# Side-chain changes in a minibinder against a bacterial N-acetyltransferase domain

The target was a bacterial protein containing an N-acetyltransferase domain. Its site combined hydrophobic strands and helices with a more polar rim of loops. The binder was a helical protein of 88 residues. All structures and outcomes described here were computed, and none was measured.

Target sequence: MNDLSFIGFDQVDVDGLLSIVNEDALRTHLIDHPYYDRESLKAWMDEKVKVDSMPGCRVRAVFVDEELAGWCGIQPDDQGFELAIVISQRFWGIGIAIYKTLIGWAKELGHKEVLFHLLDSRPEYQALNKMASKVYKTEQLGRRFTTYCIPLER

Starting binder sequence: SMEEVYKELAELLKEVLKSMKAPDQWAYFLIEMYLDEVEEAIENGELSKEDALELIEDLEKSLKAHMPEVYENFKDRIEELKEKAENQ

Backbone model:
């Protein structure tokens, strides 16, 4: 049985997270960023601490049995609030547990809906289509996304 | 029985997760979502023939689209389960 814990980025070791965010497997679905070095990742982590303090937002590192496994959160974008889930390859298989946690947080924070953006390089996900109130395409920096609008009921 | 169909579907999904080599976390997430749906239905006793057939068809489409090698490894079992569900 694996216990998940969600820790603020101000308590996370930069070297541990650096190895995760630079995994080749993760970069195949991340939008257009260079490899991080320690300095750029530290700046990114400091920004996530600020986002975590914003109204309607919550961004945390994810640990499995005291081992850093990735990060997740609810963060702002141009259209509302998006869900982010990034899992180290060796921990793939915990995504649904993280997703359920994020939905619970979104409800606590008072959101009526949240957005899920996936690169349009893949076919649409039928399970997300069934849960979404709207599905549409967006474009950013020459890349297309499928955006799923997930309604929340209190 | 539909209970047998749902239990076999859950077993199939667990075997897929165990054996698959997925290209990204979203491929795993996809199968996890189907398994979660099936396990909730079993737990709640809400065992619908139409829901089962829809899920099996969605699974088949998703595997063909996202993980065609995984689909090829499991396609006969998927078809057998679809037939079993239809015959309930």
């Amino acid at each position: 049985m694996n216990d998940l814990s969600f820790i603020g980025f101000d308590q996370v070791d930069v070297d541990g997270l650096l190895s995760i965010v630079n995994e080749d497997a993760l970069r195949t679905h991340l939008i257009d960023h260079p490899y991080y070095d320690r300095e750029s990742l530290k700046a990114w982590m400091d920004e996530k601490v600020k986002v975590d303090s914003m109204p309607g937002c919550r961004v945390r590192a994810v640990f499995v049995d005291e081992e850093l496994a990735g990060w997740c959160g609810i963060q702002p974008d141009d259209q509302g609030f998006e869900l982010a889930i990034v899992i180290s390859q060796r921990f793939w298989g915990i995504g649904i547990a993280i997703y359920k946690t994020l939905i619970g947080w979104a409800k606590e924070l008072g959101h009526k809906e949240v957005l899920f953006h996936l690169l349009d390089s893949r076919p649409e996900y039928q399970a997300l289509n069934k849960m979404a109130s709207k599905v549409y395409k967006t474009e950013q920096l020459g890349r297309r996304f499928t955006t799923y609008c997930i309604p929340l009921e209190r | 029985s539909m209970e047998e169909v749902y239990k076999e579907l859950a077993e199939l999904l667990k075997e897929v997760l165990k054996s698959m080599k997925a290209p990204d976390q979203w491929a795993y997430f996809l199968i996890e979502m189907y398994l979660d749906e099936v396990e909730e239905a079993i737990e709640n006793g809400e065992l619908s023939k139409e829901d089962a057939l829809e899920l099996i068809e969605d699974l088949e489409k998703s595997l063909k689209a996202h993980m065609p090698e995984v689909y090829e490894n499991f396609k006969d079992r998927i078809e057998e389960l679809k037939e079993k569900a239809e015959n309930q």

In the starting model, binder helix 2 lay across the site. Binder Q25 hydrogen-bonded to a target strand, W26 and F29 met hydrophobic surface, and D24, D36, E37 and E40 paired with the target's basic residues. Each mutant was made from the running best, initially the starting design, and compared with it.

## Helix 2 and its flanking helices

M33L left predicted binding about the same. In helix 2, methionine had packed against target A127, L128 and M131. Leucine kept A127 and M131 and exchanged L128 for I96, while binder Y34 came to rest on target A127. This nonpolar patch seemed to accept either side chain, and the starting design remained the running best.

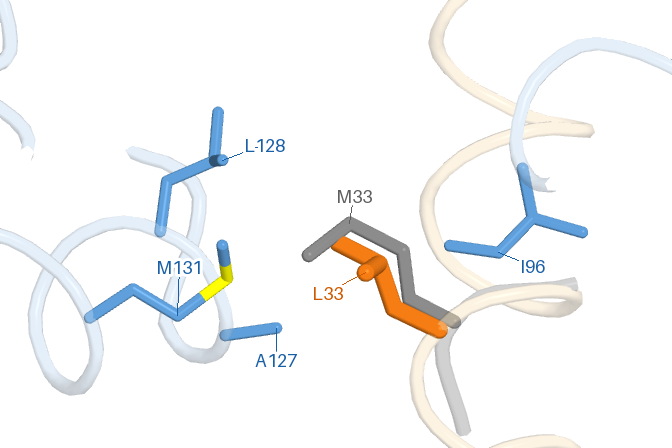
M33L beside target I96, A127, L128 and M131, with the old side chain gray, the new one orange and target residues blue. These views use one predicted model apiece and draw its polar contacts as dashes; only those that persist from model to model count as bonds in the text.

With D24E, L30M and E32R together, predicted affinity fell. In the loop before helix 2, glutamate 24 gave up the aspartate's salt bridge to target R122 and reached H29 and Y125 instead. Methionine 30 lay on target Y125 as leucine had. Binder E32 had hydrogen-bonded to the backbone of target G95 and I96, whereas arginine only grazed G93 and I96. Exposed backbone NH groups suit a carboxylate better than a positive side chain, which may explain part of the loss, although no change was tested alone.

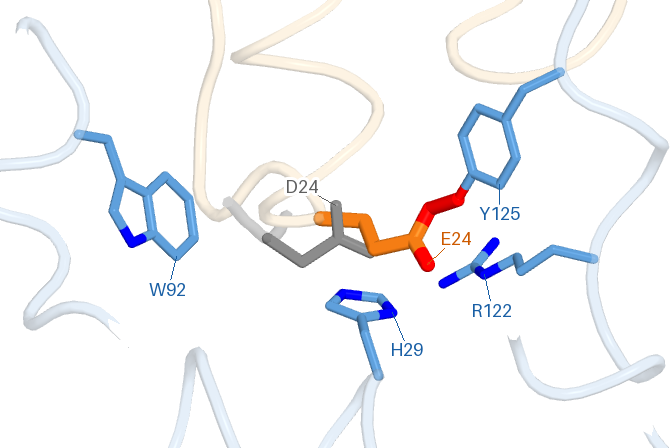
D24E with target H29, W92, R122 and Y125.

Combining M33L with Y34L gave a predicted gain. Leucine 33 now met only target I96, and leucine 34 had no lasting contact where tyrosine had brushed Q126 and A127. In helix 1, binder E15 gained contacts with target Y125 and Q126, while binder H66 left P123 and Y125. Since M33L alone had been neutral, the gain probably required Y34L, perhaps because removing the ring let the helices settle differently. Both changes entered the running best.

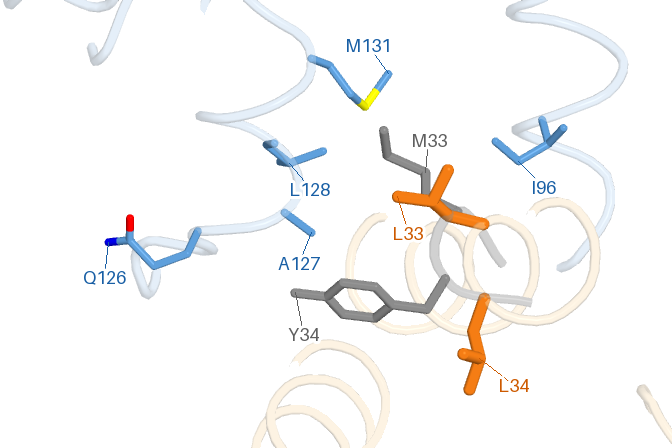
M33L and Y34L with target I96, Q126, A127, L128 and M131.

The pair E15S and F74V was computed to be highly unfavorable. Binder E15 had packed against target Y125 and Q126 and hydrogen-bonded to the backbone of Q126 and A127, but the short serine scarcely reached Q126. In helix 4, valine lost the contact that F74 had made with target G93, and binder E32 also lost its bond to the G95 backbone. Either shortened side chain could have been responsible.

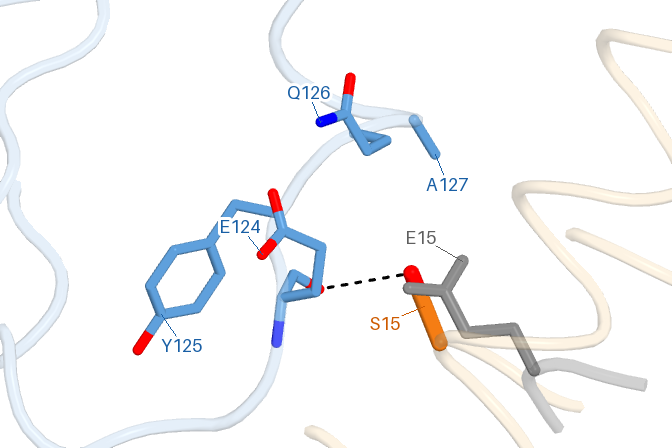
E15S with target E124, Y125, Q126 and A127.

## Helix 2 in the hydrophobic center

Predicted binding was far weaker with Q25W and Y28L, and the mutant could not be placed reliably on the target. Binder Q25 had hydrogen-bonded to the backbone of target I85 and I87, and both Q25 and Y28 had packed against target W92. A glutamine amide can both donate and accept hydrogen bonds along a strand edge, which tryptophan cannot reproduce. Leucine also removed an aromatic partner for W92, so the loss may have had either source.

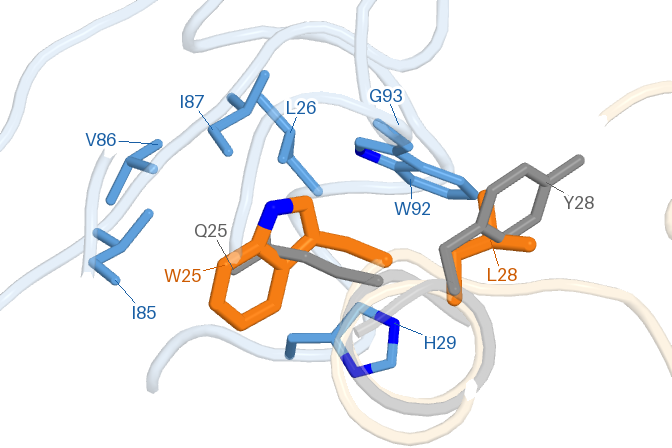
Q25W and Y28L with target L26, H29, I85, V86, I87, W92 and G93.

W26D with F29Y produced a large predicted loss, leaving the binding mode uncertain. Binder W26 had covered target I85, F116 and L118, and F29 had sat among G95, I96, Y99, L128 and M131. A short charged side chain and an added hydroxyl would both be costly to bury there without polar partners, but their effects were not separated.

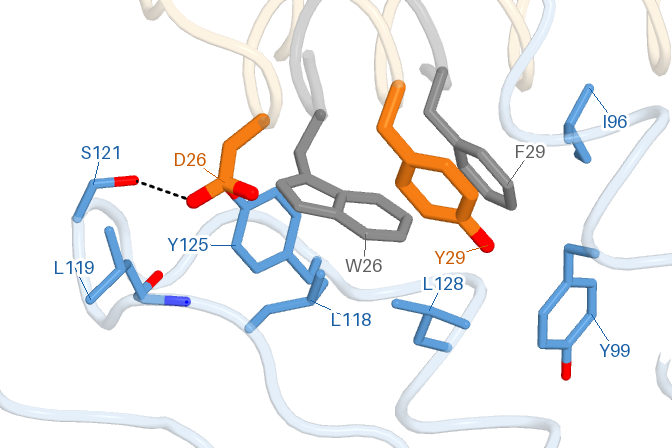
F29Y and W26D with target I96, Y99, L118, L119, Y125 and L128.

F29L alone made predicted affinity fall sharply. No dependable model of the complex emerged, so only the phenylalanine's contacts, from target G95 and I96 across to L128 and M131, could be examined. Leucine is also hydrophobic, suggesting that this pocket needed the size and flat shape of the phenyl ring.

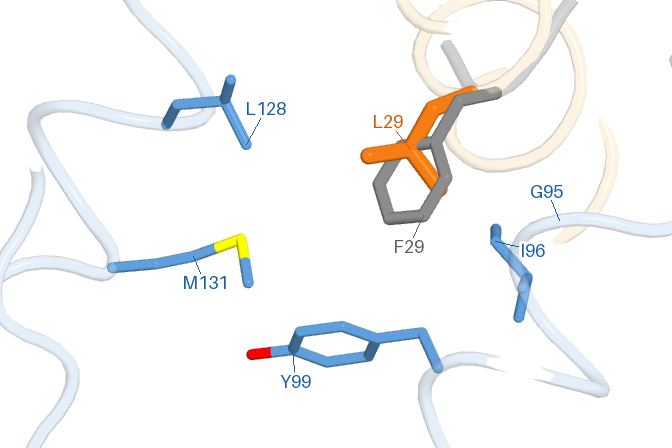
F29L with target G95, I96, Y99, L128 and M131.

For F29I with L33A, predicted binding was much weaker, and the binder's position was unresolved. Isoleucine removed the ring from the same pocket, and alanine shortened a side chain that had rested on target I96. The result agreed with F29L, although it could not establish the cost of alanine. The M33L/Y34L design remained the running best.

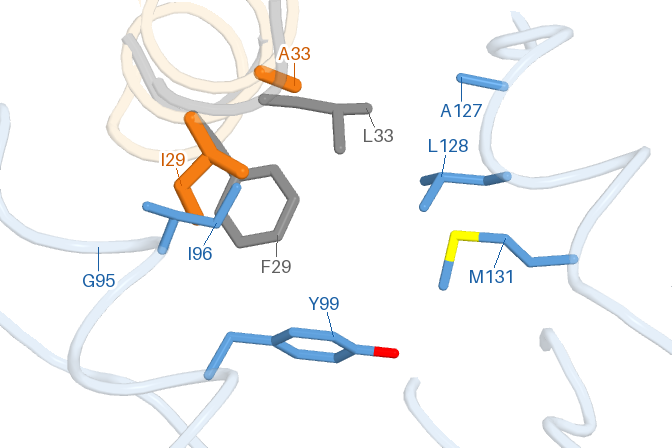
F29I and L33A with target G95, I96, Y99, A127, L128 and M131.

## Helix 1 and the edges of the site

Predicted affinity rose with E15V. The glutamate had contacted target Y125, Q126 and A127, whereas valine packed against E124. Binder K18 and S19 also met target E124, and the S19 backbone hydrogen-bonded to R122. A compact nonpolar side chain may have let helix 1 sit more comfortably against this acidic loop. The glutamate's hydrogen bonds were evidently dispensable, and E15V joined the running best.

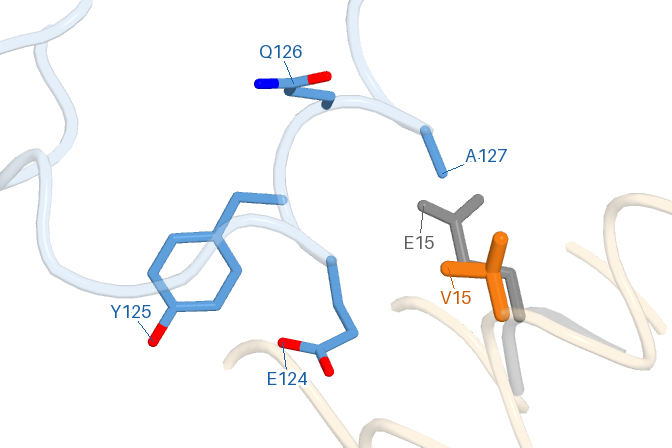
E15V with target E124, Y125, Q126 and A127.

W26E with E37Q was computed to be strongly unfavorable. The binder shifted, and position 26 traded the tryptophan's packing on target I85, F116 and Y125 for a salt bridge to R122 and a hydrogen bond to the L119 backbone, while staying against L118. Farther along helix 2, glutamine lost the salt bridge between binder E37 and target K130. The contacts of binder V15, K18 and S19 with the target loop also disappeared. The new polar contacts apparently did not offset these combined losses.

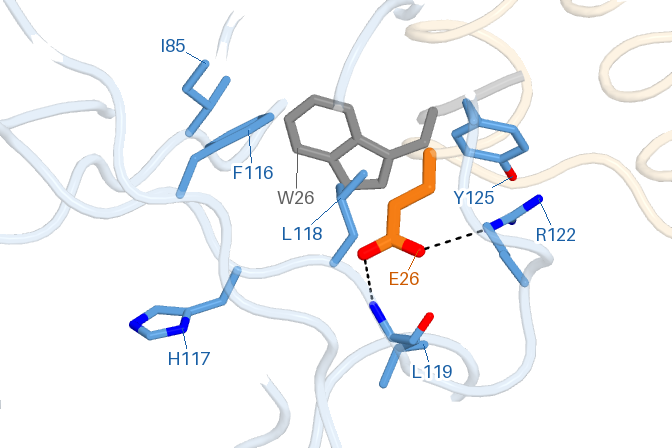
W26E with target I85, F116, L118, L119, R122 and Y125.

A large predicted loss followed H66E, in helix 3. Neither histidine nor glutamate held a stable contact with the target. Binder V15, K18 and S19 lost their contacts with target E124 and R122, although binder E8 gained a salt bridge to K130. The effect seemed indirect, and contacts at position 66 did not explain it.

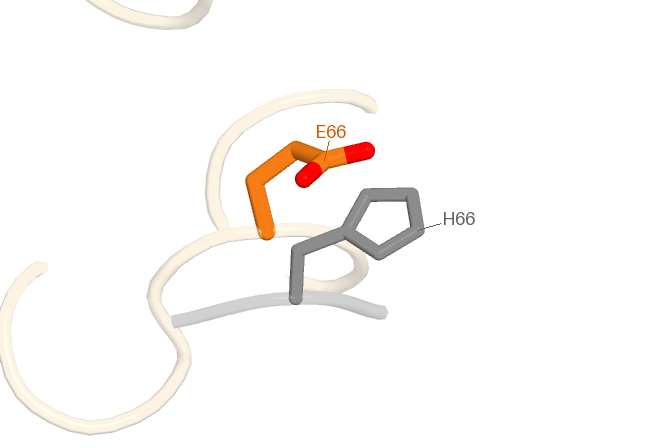
H66E, with the old binder laid onto the new pose and no target residue near enough to be drawn.

Together, Y28E, E37D and F74L made predicted binding far weaker, with no trustworthy placement of the binder. Binder Y28 had packed against target W92, F74 against G93, and E37 had paired with K130. The mutant removed both rings from one edge of the site and shortened an acidic side chain at another, and any of these could have mattered.

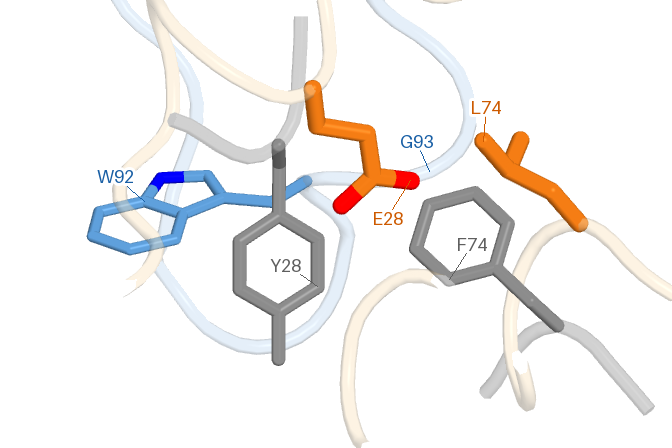
Y28E and F74L with target W92 and G93.

Predicted affinity dropped steeply with E37Q and S62F. Glutamine still touched target K130 but could not form the glutamate's salt bridge. In helix 3, phenylalanine 62 stayed out of regular contact, as serine had. The binder shifted, and V15, K18 and S19 lost their loop contacts. Both mutants carrying E37Q had fared poorly, hinting that the charge helped in this arrangement, but each also carried another change.

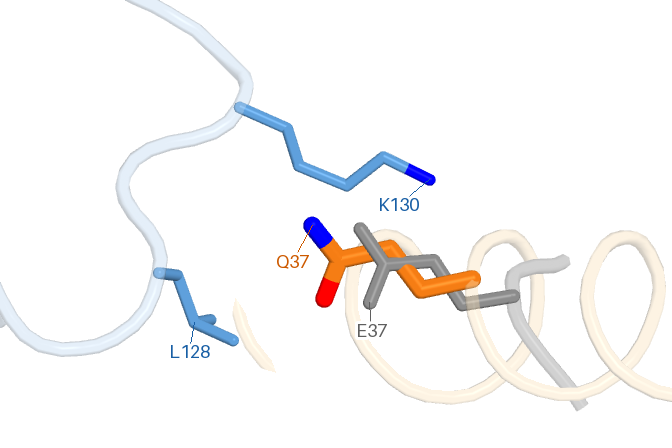
E37Q with target L128 and K130.

## Around the target loop from R122 to Y125

L30I with K61I gave a large predicted loss. Binder L30 had packed against target E124 and L128, while isoleucine met Y125, A127 and L128. Position 61, in helix 3, had no persistent target contact before or after. The contacts offered little explanation, though a β-branched residue in helix 2 or a lost surface charge might have unsettled the binder.

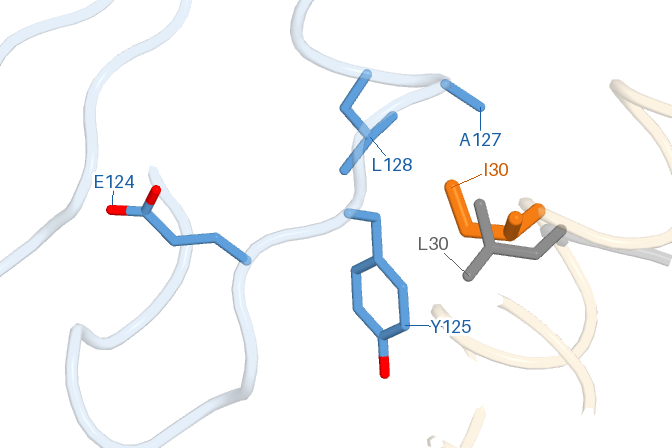
L30I with target E124, Y125, A127 and L128.

P23I was computed to be very unfavorable. In the loop before helix 2, proline had only skimmed target W92, and isoleucine made similarly slight contact with H29 and W92. Binder V15, K18 and S19 nevertheless lost their hold on target E124 and R122. Proline restricts the backbone, so it may have helped to set the angle between helices 1 and 2.

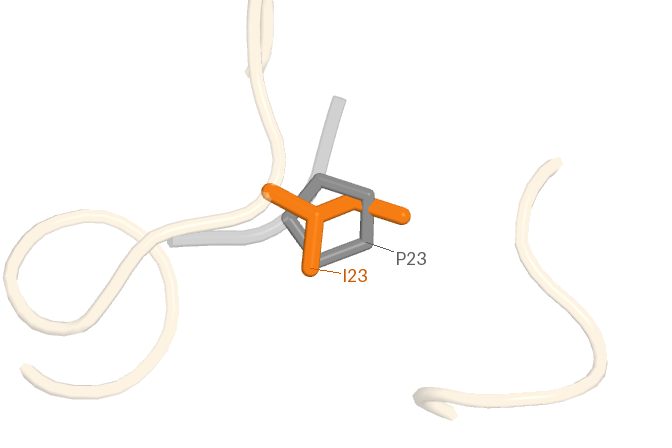
P23I, with no target residue close enough to be shown.

With L30E and A65S, predicted binding was much weaker. Binder position 30 left target E124 and L128 and instead met Y125 and hydrogen-bonded to the backbone of Q126 and A127. Position 65, in helix 3, stayed clear of the target, and binder V15, K18 and S19 lost their loop contacts. The new bonds may not have repaid the cost of placing a charge where leucine had packed, although A65S could also have contributed.

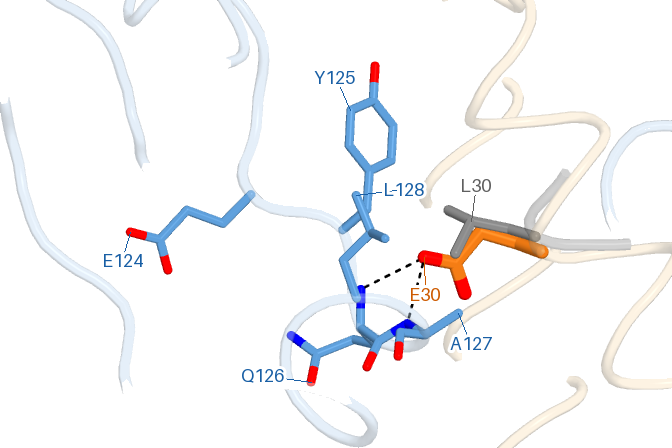
L30E with target E124, Y125, Q126, A127 and L128.

S19E with L33I brought a steep fall in predicted affinity. In helix 1, serine had packed against target E124 and bonded to R122 through its backbone. Glutamate formed a salt bridge to R122 and a hydrogen bond to Y125, but binder V15 and K18 left E124. Isoleucine 33 made only glancing contact with target I96, where leucine had packed. Looser packing in either place may have outweighed the added salt bridge.

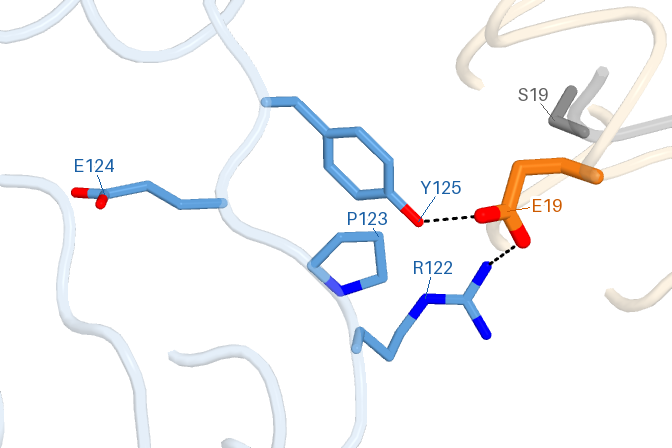
S19E with target R122, P123, E124 and Y125.

W26E, E54Q and H66E together made predicted binding stronger. The binder shifted, and glutamate 26 gave up the tryptophan's contacts with target I85, F116 and Y125, kept L118, touched H29, hydrogen-bonded to the L119 backbone and paired with R122. In helix 3, the previously unengaged position 66 also formed a salt bridge to target R122, while position 54 went from no steady contact to brushing Q126 and K130. Binder F29 reached target F116 and binder L30 reached L118, taking over surface the tryptophan had covered, as V15, K18 and S19 left the loop.

W26E and H66E had each appeared in a large predicted loss, so the gain probably depended on the combination, perhaps through a pose that let both glutamates reach target R122. The share of E54Q was unknown. All three changes entered the running best.

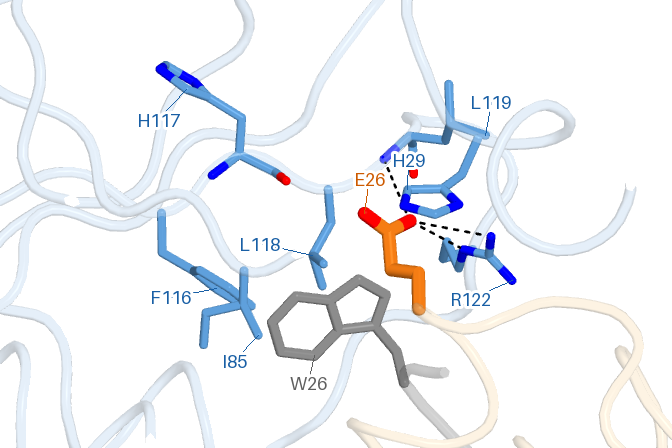
W26E with target H29, I85, F116, L118, L119 and R122.

## What the predictions favor

That mutant was the best overall, carrying E15V, W26E, M33L, Y34L, E54Q and H66E. Its predicted binding was far stronger than that of the starting design, and its interface was modelled with confidence.

Final binder sequence: SMEEVYKELAELLKVVLKSMKAPDQEAYFLIELLLDEVEEAIENGELSKEDALQLIEDLEKSLKAEMPEVYENFKDRIEELKEKAENQ

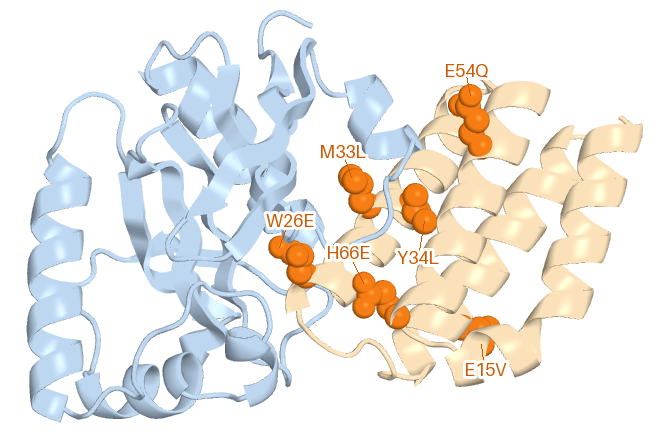
The whole final complex, with the target pale blue, the binder pale orange and side chains that differ from the start as orange spheres.

The predictions favored an interface carried by binder helix 2, with phenylalanine at position 29 in the pocket around target I96 and Y99. Beside it, the best design retained Q25 against the backbone of target I85 and I87, the aromatic Y28 against W92, and leucines at 30 and 33 on the patch formed by L118, Y125, L128 and M131. Support for these neighbors was less direct, because most replacements came with other changes.

At the rim, the predictions favored acidic side chains facing the target's basic residues: binder D24, E26 and E66 at R122, D36 and E40 at K100, and D51 at K130. In the final pose, helix 3 lay along target P123 to A127 through binder D58, K61, S62 and A65. Valine at 15 and leucine at 34 were favored when introduced, although neither contacted the target in that pose.

The predictions argued against replacing binder F29 with an aliphatic residue or exchanging P23 for isoleucine and, less certainly, against arginine at 32 or isoleucine at 30 and 33. They also discouraged adding charges one at a time on the strength of a possible salt bridge, since glutamates at 26 and 66 were favored only when introduced together, alongside E54Q.